The target is a histidine kinase/HSP90-like ATPase domain-containing protein from Chroococcales.

Target sequence: MPSEVLNSPSFPLQFHLQVRTELAALIPVLQWFESHGCPFLPESVLWQCKVALAEGFTNTVRYAHKNLPPTTPIDLELTFSSHSLEIKIWDQGQPFDLQAKLNSPQQDPVAPLEMESDRGLLLMRSLTDTLQYIRTGEGRNCLILQKSF

Starting antibody Fv, numbered sequentially along each chain: VH: EVQLQESGPSLVKPSQTLSLTCSVTGDSLILYDWSWIRKFPGNKLEYMGYIFVLGLTNYHPSLKSRISITRDTSKNQYYLQLNSVTTEDTATYYCARIPGEYWGQGTSVTVSS VL: DIVLTQSPATLSVTPGDSVSLSCRASQSVDRLFHWYQQKSHESPRLLIKYVSQSVSGIPSRFSGSGSGTDFTLSINSVETEDFGMYFCQQSLISSITFGGGTKLEIK

All structures and outcomes here come from computational prediction, with no assay behind them.

The first mutant carries VH T57K, which, per the model, probably enhances recognition of the target. Neither threonine nor lysine at this CDR-H2 position makes steady contact with the target, and VH V53 loses its packing against target A54, so the contacts do not explain the gain. T57K enters the parent sequence.

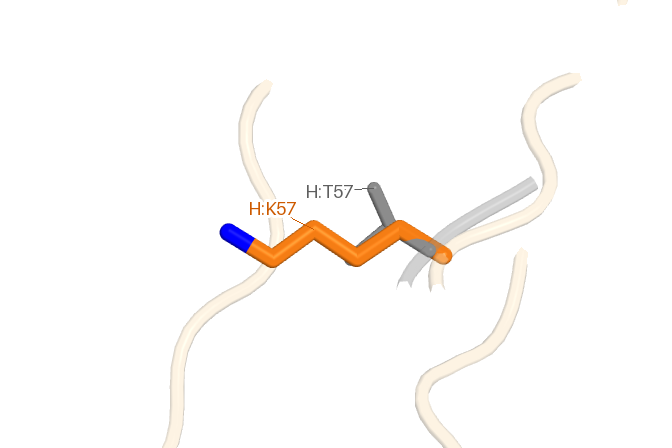
VH T57K has no target residue close enough to draw; close-ups show old side chains in gray, new ones in orange and target residues in blue. Only one of the repeated predictions is pictured each time, with dashes for its possible hydrogen bonds; the text goes by what most predictions agree on, which may be fewer bonds.

If VH F52S is introduced, predicted binding is impaired. The CDR-H2 phenylalanine lies against target L30, W47, K50 and V51, whereas serine only grazes L30. A small polar side chain probably leaves this largely nonpolar patch uncovered. F52 stays.

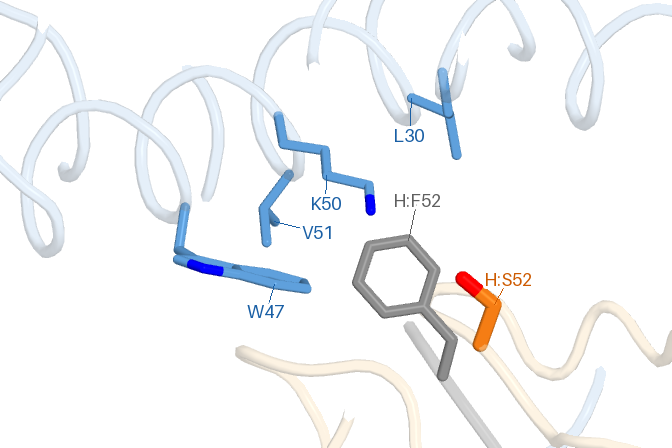
VH F52S is shown with target L30, W47, K50 and V51.

With VH Y32L, VL R31I and VL Y50E, modelled engagement fades sharply. In the parent, VH Y32 rests on target W47, while VL R31 hydrogen-bonds to the S35 backbone and covers C38 and P39. VL Y50 hydrogen-bonds to target E34 and touches C38 and L46. A glutamate there might repel E34, but the mutant cannot be placed reliably on the target and the mutations cannot be judged separately. None is kept.

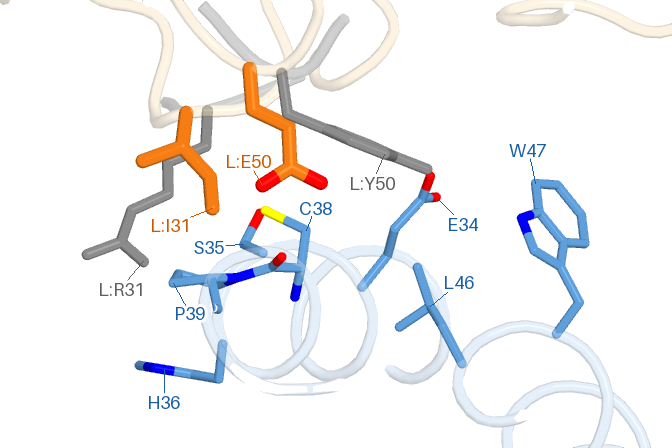
VL Y50E and R31I, laid onto the parent's pose, are shown with target E34, S35, C38, P39 and L46.

The next mutant combines VH I30V, VH L54W and VL D30N, and its predicted affinity worsens. The shorter V30 gives up target L123. W54 keeps target E55 and reaches E116, but loses the leucine's contacts with A54 and T58. In VL, N30 no longer hydrogen-bonds to target S35. Any of these losses could contribute, and the parent is retained.

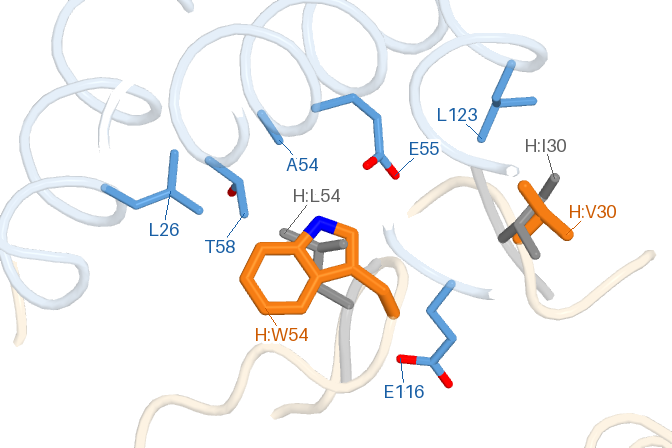
VH L54W and I30V are shown with target A54, E55, T58, E116 and L123.

When the binder is modified by VH F52V, its expected affinity falls. Valine is hydrophobic, yet holds none of the phenylalanine's contacts steadily. Together with the serine result, this suggests that the position needs the reach and broad face of a ring. F52 again stays.

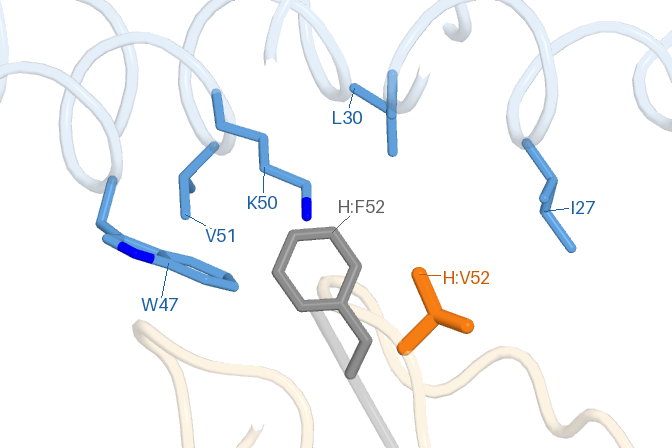
VH F52V is shown with target L30, W47, K50 and V51.

VH Y32H, VH E101D and VL K49A together greatly impair recognition, according to the model. H32 still meets target W47, and D101, like the glutamate before it, puts negative charge near target E43. The clearest change is that alanine removes the salt bridge from framework residue VL K49 to E43. That loss is a plausible cause, though it is not tested alone. The mutant is discarded.

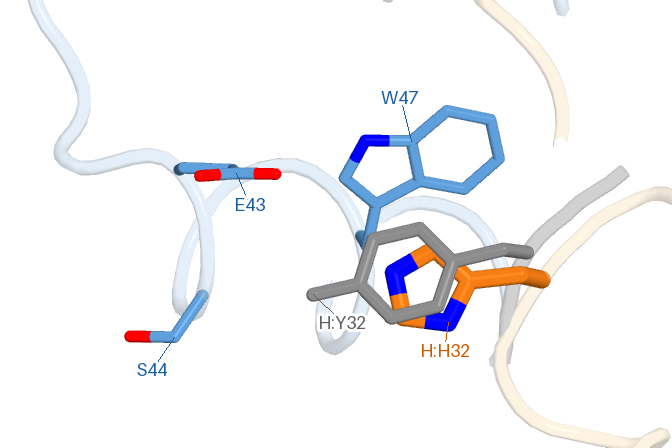
VH Y32H is shown with target E43, S44 and W47.

If VH L31E, VH Y32F and VL L92I are introduced, predicted binding is much weaker. VH F32 still contacts target W47, and VL I92 still contacts Q31. VH L31, however, sits against target Q48 and V51 in the parent, and glutamate only brushes them. A charge may be poorly tolerated on this partly nonpolar surface, although the other mutations could share the blame. The parent stands.

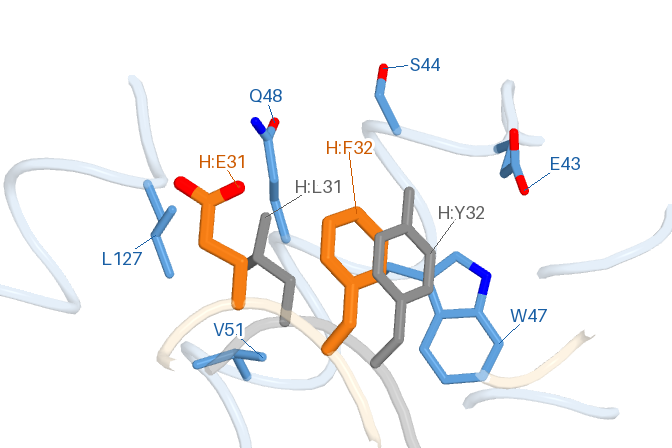
VH L31E and Y32F are shown with target W47, Q48, V51 and L127.

For the mutant with VH D33G, VL F33L and VL L92G, computed engagement intensifies. VH G33 gives up the aspartate's salt bridge to target K50 and most of its contact with W47. VL G92 largely withdraws from target Q31, and VL position 33 has no steady contact before or after. Meanwhile VH P99 gains packing against target E43. Smaller side chains may let the loops settle differently, but the contacts offer little explanation. All three mutations join the parent sequence.

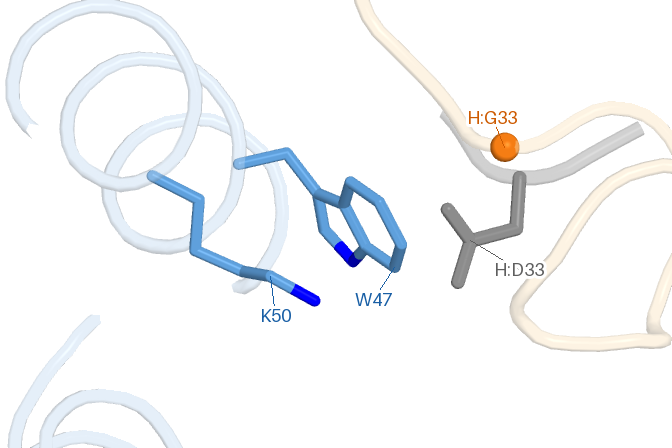
VH D33G is shown with target W47 and K50.

Next come VH I30R, VH F52D and VL K49N, and predicted affinity drops steeply. Charged residues replace I30, which contacts target L123, and F52, which covers the patch around W47. Asparagine also removes the charge that pairs with target E43. The model finds no reliable binding arrangement, so these remain possible causes only. The mutations are dropped.

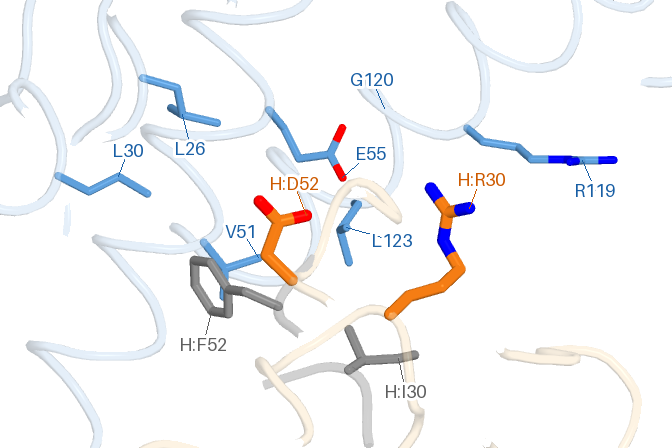
VH F52D and I30R are shown with target L30, V51, E55 and L123.

Changing CDR-H2 through VH F52Y, L54N and L56F lowers expected affinity a great deal. Y52 keeps target L30 and W47 but loses K50 and V51. The polar N54 only skims A54, E55 and T58, while F56 retains the leucine's contacts with L26 and I27. VL R31 also loses target C38. Poorer packing at VH 52 and 54 may explain the decline, and the parent is unchanged.

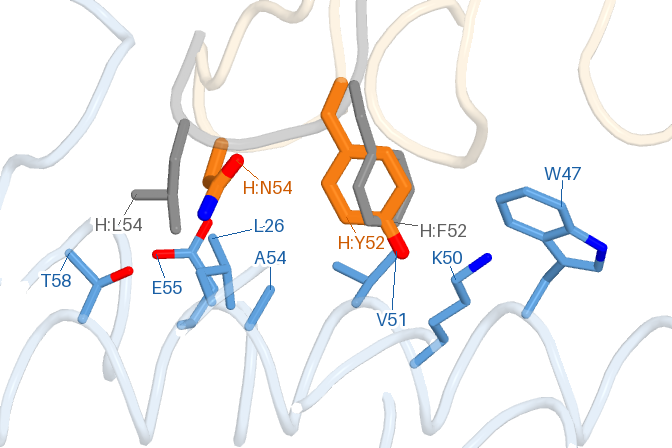
VH F52Y and L54N are shown with target W47, K50, V51, A54, E55 and T58.

Per the model, VH G33Y, VH L56V and VL R31L probably leave recognition intact. Y33 lies on target W47 and hydrogen-bonds to K50, but VH F52 loses K50 and VH I98 loses W47. V56 still touches target L26 and I27. VL L31 covers C38 and P39 without the arginine's hydrogen bond to S35. Gains and losses may cancel, and the mutant is not carried forward.

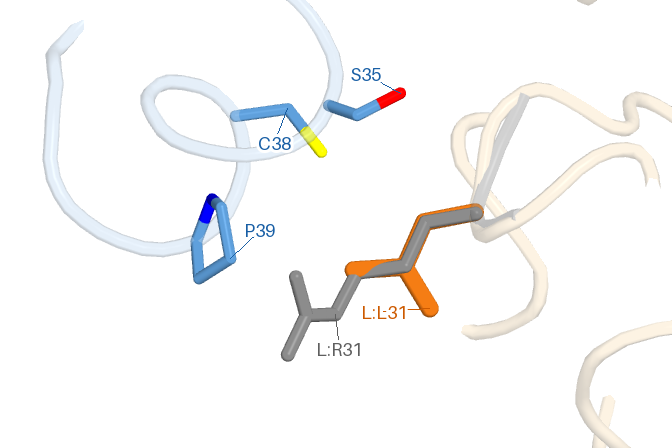
VL R31L is shown with target S35, C38 and P39.

Introducing VH L54H, VH L56H and VL S94I impairs predicted binding. H54 hydrogen-bonds to target E55, which VH V53 now also touches, but it leaves A54 and T58. H56 keeps only a faint contact with L26, and VL I94 loses the serine's light touch on I27 and Q31. The new hydrogen bond apparently does not repay the lost packing. The parent is kept.

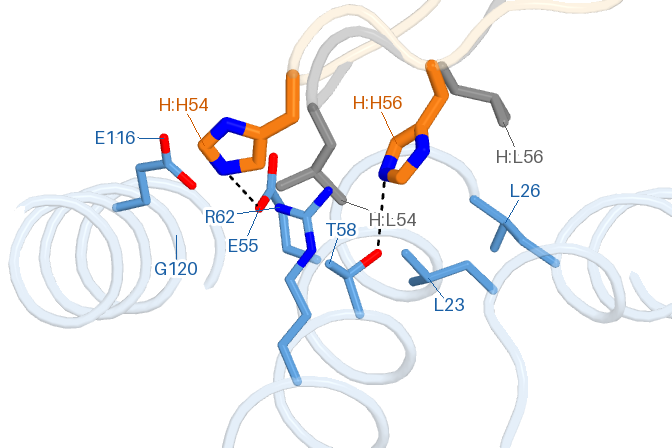
VH L54H and L56H are shown with target L26, E55 and T58.

With VH L54M, VH I98V and VL L32R, modelled engagement weakens greatly. M54 loses target A54, while V98 still meets W47. VL R32 hydrogen-bonds to target S35 but gives up Q31, which VL I93 picks up. Elsewhere, the VH R97 salt bridge to E43 disappears, and VL R31 loses S35 and C38. A second arginine may unsettle CDR-L1, though its effect is not isolated. None of these mutations is adopted.

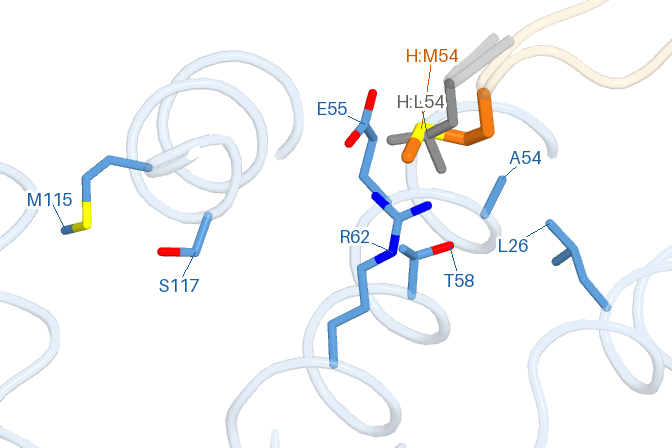
VH L54M is shown with target A54, E55 and T58.

With VL I93L alone, predicted affinity is maintained. The CDR-L3 isoleucine only grazes target Q31, whereas the leucine forms a backbone hydrogen bond to it. This extra bond brings no clear benefit, so the parent keeps I93.

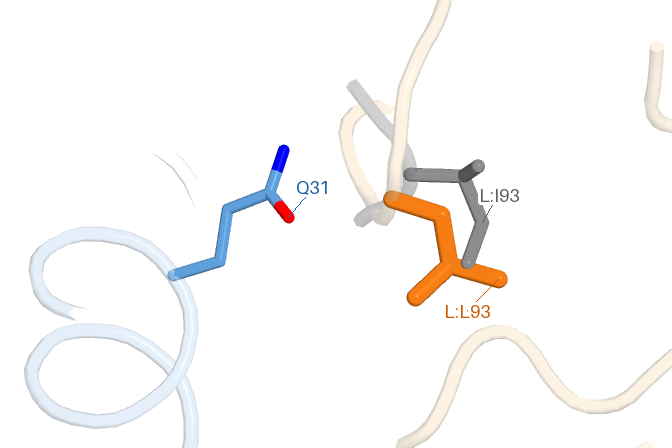
VL I93L is shown with target Q31.

When the binder is modified by VH G55D, VL S91A and VL I93L, its expected affinity rises. VL L93 now packs against target L30 as well as making the backbone bond to Q31, and VL S94 gains a hydrogen bond to Q31. VL position 91 trades a faint contact with Q31 for one with E34, and VH position 55 has no steady contact either way. Since I93L alone is neutral, the gain appears to need at least one of the other mutations, perhaps through a better seating of CDR-L3. All three are kept.

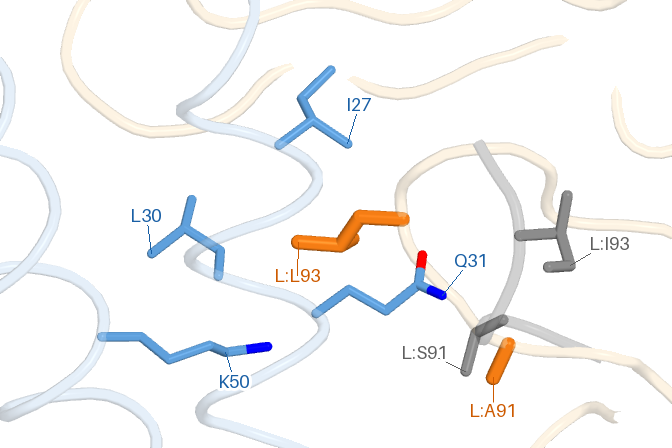
VL I93L and S91A are shown with target I27, L30, Q31 and K50, with the parent laid onto the new pose.

This mutant is the best design overall, with a confidently modelled interface and far better predicted binding than the starting Fv. It carries VH D33G, G55D and T57K, and VL F33L, S91A, L92G and I93L.

Final sequence: VH: EVQLQESGPSLVKPSQTLSLTCSVTGDSLILYGWSWIRKFPGNKLEYMGYIFVLDLKNYHPSLKSRISITRDTSKNQYYLQLNSVTTEDTATYYCARIPGEYWGQGTSVTVSS VL: DIVLTQSPATLSVTPGDSVSLSCRASQSVDRLLHWYQQKSHESPRLLIKYVSQSVSGIPSRFSGSGSGTDFTLSINSVETEDFGMYFCQQAGLSSITFGGGTKLEIK

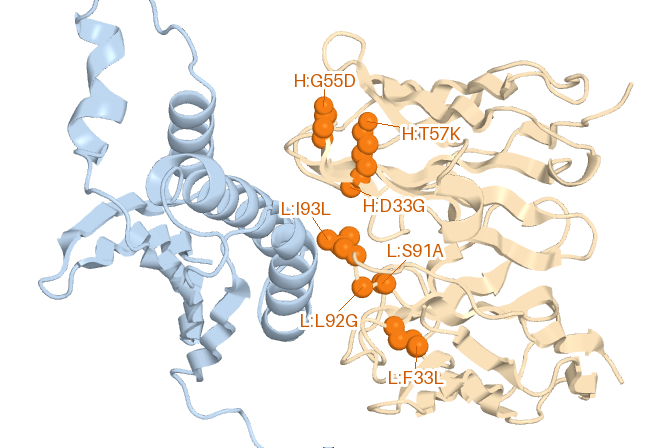
The final complex shows the target in pale blue, the binder in pale orange and the side chains that differ from the start as orange spheres.

The predictions favor a binder that covers the target's helical surface with well-fitted hydrophobic side chains. The firmest preference is for phenylalanine at VH 52, against target L30, W47, K50 and V51, where serine and valine each fall short. Evidence from combined mutations supports leucine at VH 54, against A54, E55 and T58, an aliphatic residue at VH 56, against L26 and I27, and retaining VH L31 and Y32.

Around this core, the favored designs pair target E43 with positive charges at VH R97 and VL K49, and meet E34 and S35 with VL Y50, D30 and L32. They accept glycine at VH 33 and VL 92, and use VL L93 and S94 to engage Q31. The changes to avoid are shrinking VH F52, putting polar or charged groups in place of the hydrophobic contacts, and removing the partners of E43. An added hydrogen bond does not by itself ensure better predicted binding.